User: One lysine stands out at this site. It lies in a strand between a glutamate and an isoleucine, with tyrosines close by, so a binder meets positive charge, negative charge and aromatic rings within a few residues. The target is the putative Se/S carrier protein-like domain-containing protein from Bacillota, and the binder is a nanobody.
Target sequence: MKYNYITFKSVSFAMKAESILKKKGMDYKTIPVPRSISSDCGISIRFKKEDYKEIEFLLKGVYEKIYLDLEIK
Starting nanobody: QVQLVESGGGSVQAGGSLRLSCAASGNTSSLKTMGWFRQGPGKEREGVASIHIEYGSTYYTDSVKGRFTISQDNAKNTIYLQMNSLKPEDTAMYFCAGTSISIVGPVRPGDYSYWGRGTQVTVSS

The predicted pose of the binder on its target:
Amino acid sequence: MKYNYITFKSVSFAMKAESILKKKGMDYKTIPVPRSISSDCGISIRFKKEDYKEIEFLLKGVYEKIYLDLEIK
Amino acid sequence: QVQLVESGGGSVQAGGSLRLSCAASGNTSSLKTMGWFRQGPGKEREGVASIHIEYGSTYYTDSVKGRFTISQDNAKNTIYLQMNSLKPEDTAMYFCAGTSISIVGPVRPGDYSYWGRGTQVTVSS
């Protein structure tokens, strides 16, 4: 299965991202960072690939990295 | 597998411009993100800019924002780095790099699997 993830520098940034996405009615899940990626913050947001452009725009300055089509085993 | 070849380096006066090219060949469909790195005298290799091939999303290190532009021509499997308002501190060997990992964000050498030989950029005062 391939999924899309957003990582953050801190829990504060992750919470801010969730607040923004919730206000915009975006479809997302807040989950632990997958083992295959490294992040200072252990919280990630999983999202639908079709929403990438809107989410990237909304979270500019808030996200650290975005991983697209990451396969988790 | 994938070969990357840089071109367009050279010498220029401060304030000048250069355009670097990086042509990819081989199994280019595996490349998801490409970028530019540079290594100055006595310094470690640092990320400069990256571009996500499918979406076109870009990232720039702070020292080059507003002066450098990364772009792509997918028909030619080539990325470019337009370097404007060049400064002596931009003097470095510039490397093209590619990865099969689909990422957007800070440019880190450890995320990249394919590397070119580099092209020298020298900026005189």
């Amino acid at each position: 299965m391939k999924y899309n993830y957003i990582t953050f520098k801190s829990v504060s940034f992750a919470m801010k991202a969730e607040s923004i996405l919730k206000k915009k009615g975006m479809d997302y899940k807040t989950i632990p960072v997958p083992r295959s990626i490294s992040s200072d913050c252990g919280i990630s947001i999983r999202f639908k690939k079709e929403d990438y452009k809107e989410i990237e725009f909304l979270l500019k300055g808030v996200y650290e990295k975005i991983y697209l089509d990451l396969e988790i085993k | 597998q994938v070969q990357l070849v840089e071109s367009g380096g050279g010498s220029v006066q401060a304030g000048g411009s250069l355009r670097l090219s990086c042509a990819a060949s081989g199994n280019t469909s595996s490349l998801k993100t490409m970028g530019w790195f540079r290594q100055g005298p006595g310094k470690e290799r640092e990320g400069v800019a990256s571009i996500h091939i499918e979406y076109g999303s870009t990232y720039y290190t702070d020292s080059v924002k507003g002066r450098f532009t990364i772009s792509q021509d997918n028909a030619k499997n080539t990325i470019y780095l337009q370097m404007n308002s060049l400064k002596p501190e931009d003097t470095a060997m510039y490397f093209c790099a590619g990865t099969s990992i689909s990422i957007v964000g800070p440019v880190r050498p450890g995320d990249y699997s394919y590397w070119g030989r580099g092209t020298q950029v020298t900026v005189s005062s």
How does the nanobody sit on it, and how far can the answers be trusted?

Advisor: Every effect on binding described here comes from a structure prediction model, not from a laboratory test, and so do the structures. Numbering simply runs along each chain. The lysine is target Lys65, modelled in a salt bridge with binder Asp111 and in contact with Pro106, both in CDR3. Elsewhere in that loop, Ser102, Ile103 and Val104 run along target residues Ile66 to Leu68. CDR2 covers target Lys49, Tyr52 and Leu68.

User: Start with Ser102 in CDR3. Its backbone hydrogen-bonds to the backbone of target Leu68, and its side chain rests on that leucine. Assume Ser102Gly were introduced. Is binding to the target predicted to drop?

Advisor: No, it's predicted to stay about level, so the starting design remains the best so far. Gly102 keeps the backbone bond and loses only the side-chain contact, which suggests that this contact adds little.

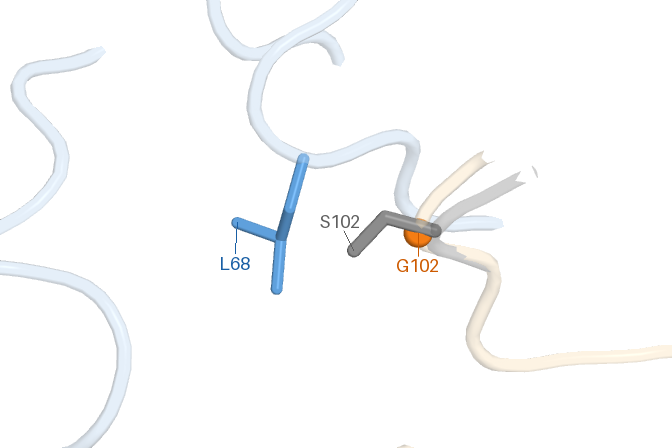
Ser102Gly beside target Leu68, with the old side chain in gray, the new residue in orange and the target in blue. The close-ups each come from a single predicted structure, whose polar contacts are dashed; the text goes by what most predictions agree on, which may be fewer bonds.

User: In CDR2, Glu54 forms a salt bridge with target Lys49, though it also sits near the like-charged Asp69. Does the Glu54Gly mutant still hold onto the target as well as before?

Advisor: No, it is predicted to hold on less well, and the replacement is dropped. Gly54 has no steady contact with the target. Losing a negative charge beside Lys49 is the likely reason.

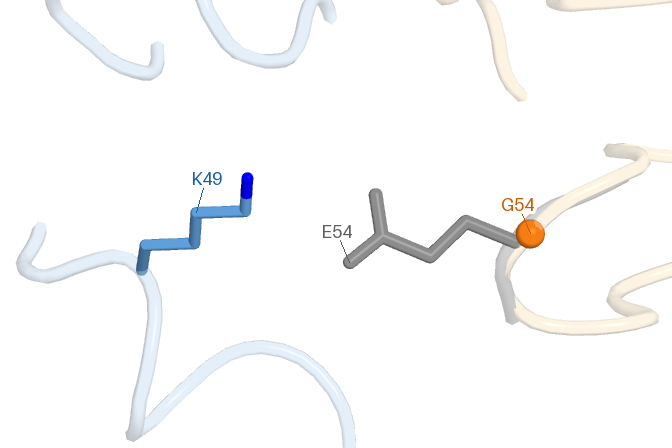
Glu54Gly near target Lys49.

User: Back to Ser102, with its backbone bond and light packing on target Leu68. What's the predicted binding outcome of Ser102Tyr?

Advisor: A large reduction, so serine stays. The model no longer places the binder with any confidence, which leaves no new contacts to read. Tyrosine is much bigger than serine, and the loop may lack room for it.

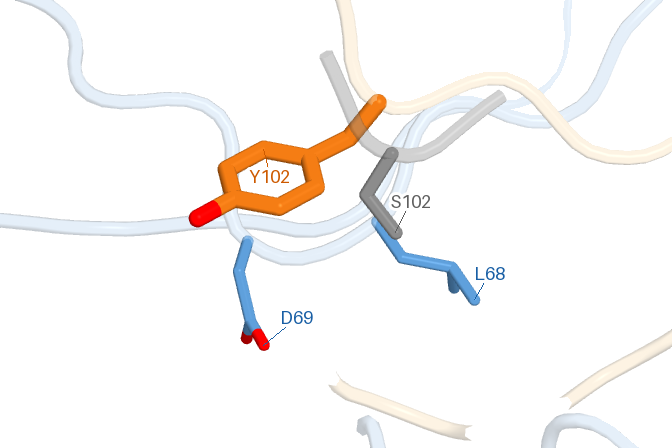
Ser102Tyr near target Leu68 and Asp69.

User: His52, in CDR2, also packs against target Leu68. Would His52Asp strengthen how the binder is predicted to grip the target?

Advisor: No, it weakens the predicted grip by a wide margin, and histidine is kept. Asp52 hardly meets Leu68, although binder Tyr55 gains a hydrogen bond to target Lys49. A charged aspartate is probably a poor partner for a greasy leucine.

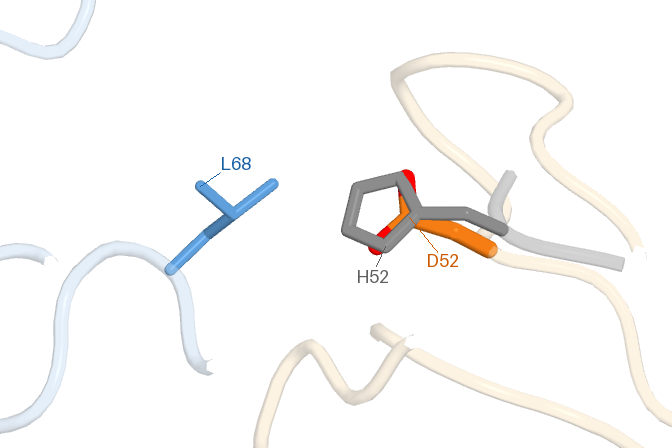
His52Asp near target Leu68.

User: That brings up Tyr55, the CDR2 residue lying across target Lys49, Tyr52 and Leu68. Assume Tyr55His were introduced. Is binding predicted to drop?

Advisor: Yes, and steeply, so tyrosine stays for now. The mutant has no reliable predicted pose. Histidine is smaller and more polar than tyrosine and may not cover the same surface, but without a pose that is only a guess.

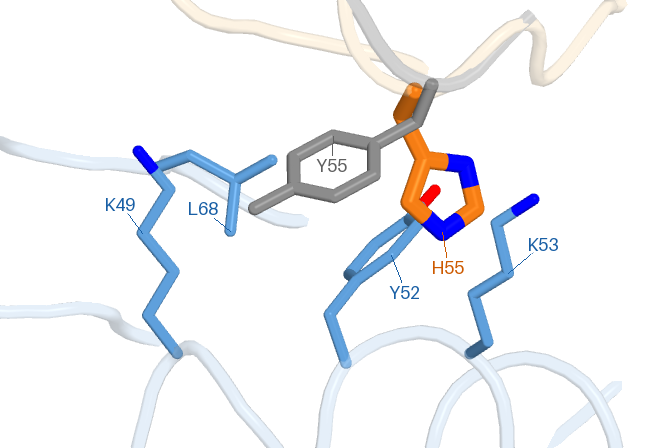
Tyr55His, laid onto the earlier design's pose, near target Lys49, Tyr52, Lys53 and Leu68.

User: Take the side chain away altogether, giving up those contacts with Lys49, Tyr52 and Leu68. Does the Tyr55Gly mutant still hold on as well as before?

Advisor: No, it is predicted to hold on far less well, and it is not kept. Again the model settles on no dependable pose. Glycine offers no side chain to cover target Tyr52, which may be part of the reason.

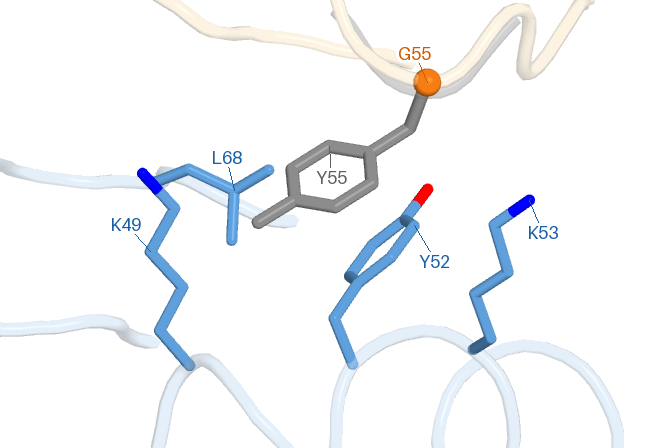
Tyr55Gly, laid onto the earlier design's pose, near target Lys49, Tyr52, Lys53 and Leu68.

User: And a small, branched, polar side chain in place of the same tyrosine: what's the predicted binding outcome of Tyr55Thr?

Advisor: An improvement, so Tyr55Thr is carried forward as the best design so far. Thr55 packs only on target Tyr52, and binder His52 loses its contact with Leu68. The interface has fewer listed contacts, not more, so the contacts don't explain the gain.

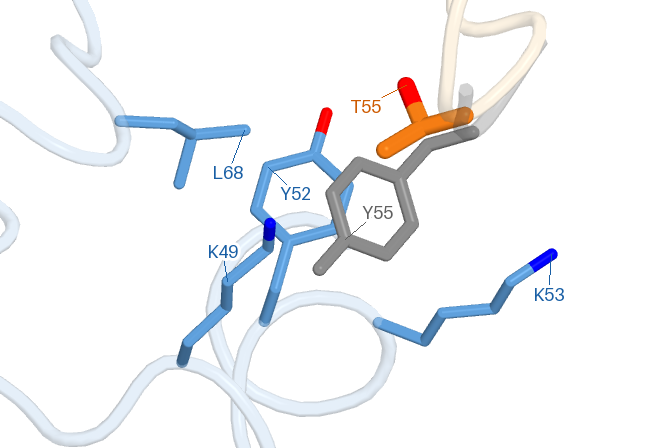
Tyr55Thr near target Lys49, Tyr52, Lys53 and Leu68.

User: With Thr55 in place, return to Ser102, still bonded through its backbone to target Leu68 and touching it. Would Ser102Ala strengthen the predicted grip?

Advisor: No, it weakens it greatly, and serine stays. The predicted pose is lost. This is hard to square with the level result for glycine in the starting design: alanine is also small, and nothing in the contacts accounts for the difference.

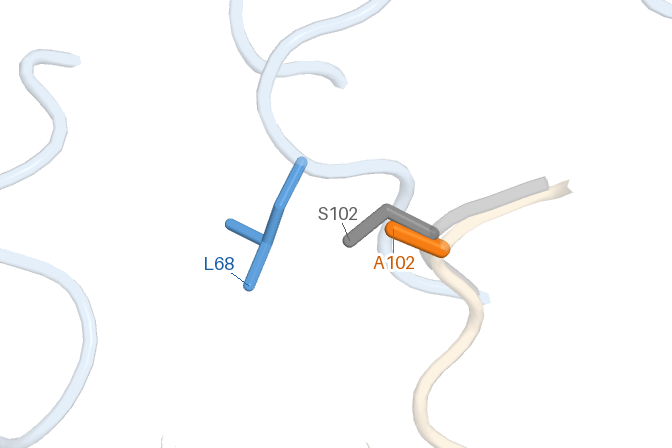
Ser102Ala near target Leu68.

User: Glu54 still has its salt bridge with target Lys49 and its uneasy neighbor Asp69. Assume Glu54Lys were introduced. Is binding predicted to drop?

Advisor: Yes, by a lot, so glutamate stays. No trustworthy pose comes out. The replacement would set one positive charge near another, at Lys49, and that repulsion is a plausible cause.

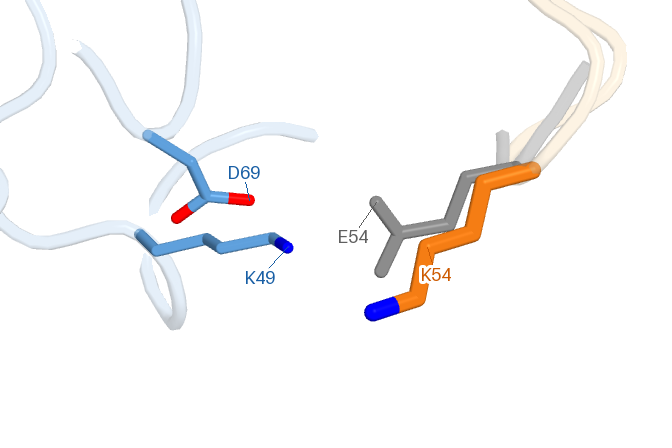
Glu54Lys, laid onto the earlier design's pose, near target Lys49 and Asp69.

User: Gly105, in CDR3, only grazes target Glu64. Does the Gly105Glu mutant still hold onto the target as well as before?

Advisor: No, it is predicted to hold on far less well, and glycine is kept. The model has no firm pose for it. The loop may have little space for a side chain at this point.

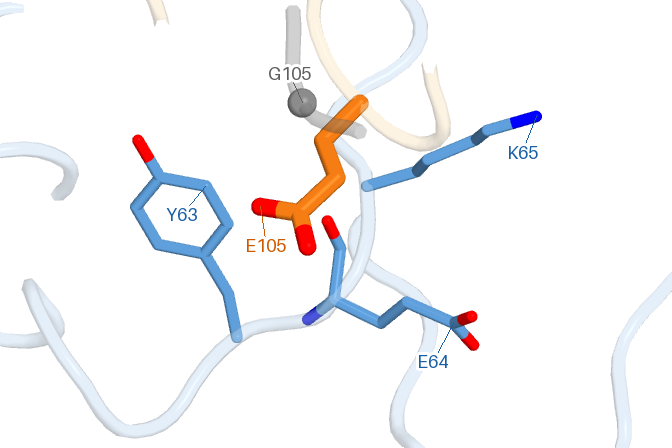
Gly105Glu, laid onto the earlier design's pose, near target Tyr63, Glu64 and Lys65.

User: One more at Ser102, with the same backbone bond and packing at target Leu68. What's the predicted binding outcome of Ser102His?

Advisor: A large reduction, so serine remains. His102 keeps both the backbone bond and the packing on Leu68, but binder Ile101 lets go of target Tyr67. The larger side chain may disturb the loop around it.

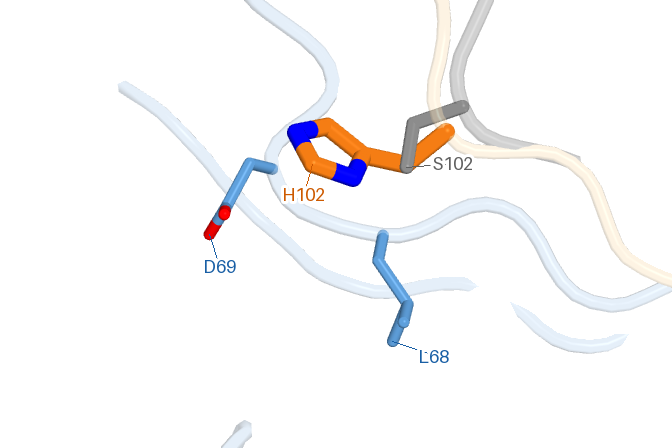
Ser102His near target Leu68 and Asp69.

User: Pro106, further along CDR3, now packs on target Glu64. Would Pro106Asn strengthen the predicted grip?

Advisor: Yes, it strengthens predicted binding, and Pro106Asn joins Tyr55Thr in the best design so far. Asn106 makes a backbone-to-backbone hydrogen bond with Glu64. Proline's backbone has less to offer such bonds, so this new one is a reasonable explanation.

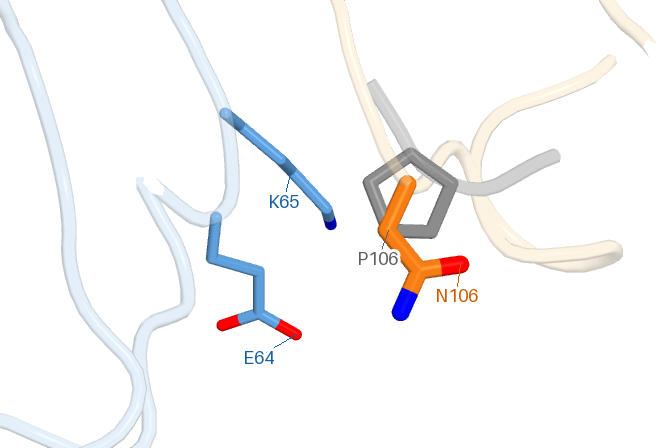
Pro106Asn near target Glu64 and Lys65.

User: Now test the threonine at 55, which packs on target Tyr52. Assume Thr55Ala were introduced. Is binding predicted to drop?

Advisor: Yes, sharply, so threonine stays. Ala55 still packs on Tyr52, His52 regains Leu68, and Arg108 packs on Lys65. Against that, Glu54 loses its salt bridge with Lys49, along with its closeness to Asp69, and Ile103 leaves Lys65. The lost salt bridge is the likeliest reason.

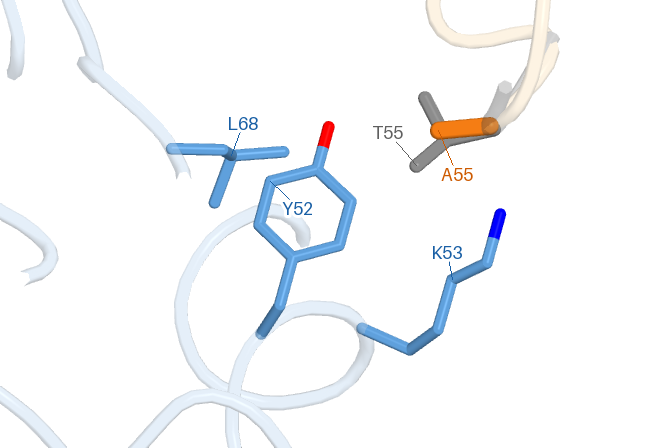
Thr55Ala near target Tyr52, Lys53 and Leu68.

User: Gly105 now lies at the edge of target Tyr63 and Glu64, touching both only lightly. Does the Gly105Leu mutant still hold on as well as before?

Advisor: No, it is predicted to hold on much less well, and glycine stays. Its pose is not credible either. Leucine carries no charge, so like charge alone can't account for both failures here. Added bulk fits both.

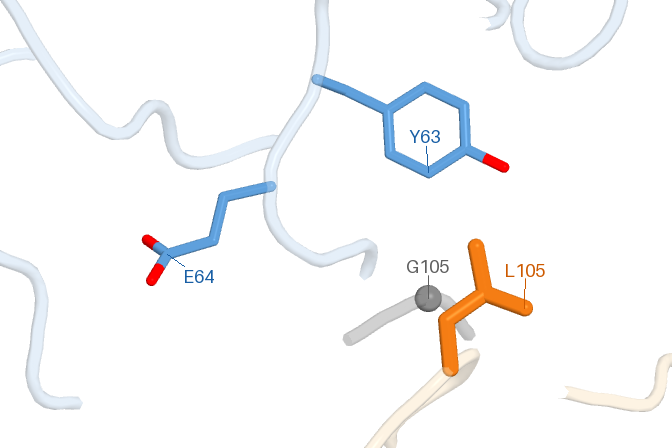
Gly105Leu near target Tyr63 and Glu64.

User: Arg108, in CDR3, forms a salt bridge with target Glu64. What's the predicted binding outcome of Arg108Glu, which reverses that charge?

Advisor: An improvement, so Arg108Glu is carried forward with Tyr55Thr and Pro106Asn. Glu108 sits near the like-charged Glu64, but it packs on target Lys65 and forms a salt bridge with it, and Asn106 now packs there too. The attraction to Lys65 probably outweighs the repulsion.

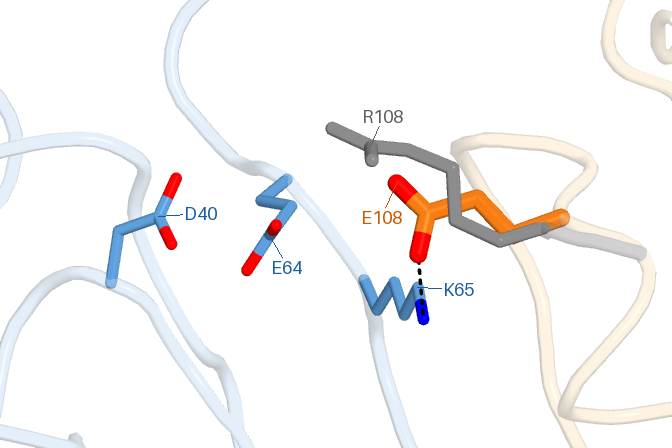
Arg108Glu near target Asp40, Glu64 and Lys65.

User: Val104, in CDR3, packs on target Tyr52 and Tyr63 and bonds through its backbone to Ile66. Would Val104Leu strengthen the predicted grip?

Advisor: No, it weakens it severely, and valine stays. Leu104 keeps the backbone bond and packs on Ile66, but misses both tyrosines. Ser57 swaps its hydrogen bond with Tyr52 for one with Glu56, and Glu54 loses Lys49 and its closeness to Asp69. The larger side chain probably fits this spot less well.

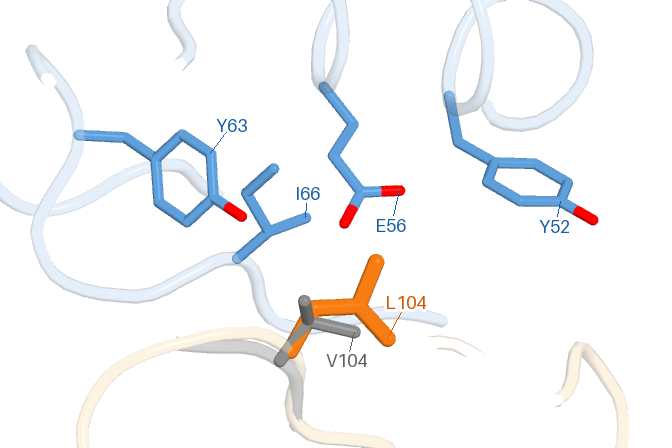
Val104Leu near target Tyr52, Glu56, Tyr63 and Ile66.

User: Which design ends up best, and what does this target want from a binder?

Advisor: The best is the start plus Tyr55Thr, Pro106Asn and Arg108Glu, predicted to bind far better than the start.
Final nanobody: QVQLVESGGGSVQAGGSLRLSCAASGNTSSLKTMGWFRQGPGKEREGVASIHIETGSTYYTDSVKGRFTISQDNAKNTIYLQMNSLKPEDTAMYFCAGTSISIVGNVEPGDYSYWGRGTQVTVSS

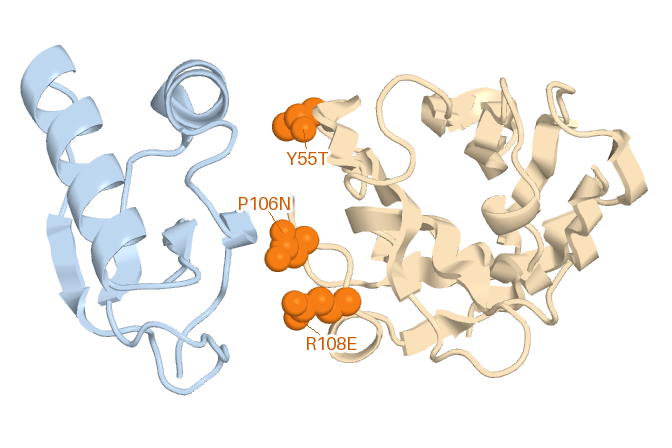
The whole final complex, with the target in pale blue, the binder in pale orange and the changed side chains as orange spheres.

The predictions favor acidic side chains facing the target's lysines: Glu54 for Lys49, and Glu108 beside Asp111 for Lys65. Avoid glycine or lysine at 54. Position 55 favors threonine over tyrosine, histidine, glycine or alanine, for reasons the contacts leave open. Valine suits 104, between Tyr52 and Tyr63, where leucine loses both. At 102, keep serine: glycine was level in the starting design, while tyrosine, alanine and histidine all fare far worse. Leave 105 as glycine, since both larger residues fail. Asparagine at 106 adds a backbone bond to Glu64. Aspartate at 52 is best avoided, though the histidine's contact with Leu68 seems dispensable, as the final design does without it. Whether any of these designs really binds is still unknown.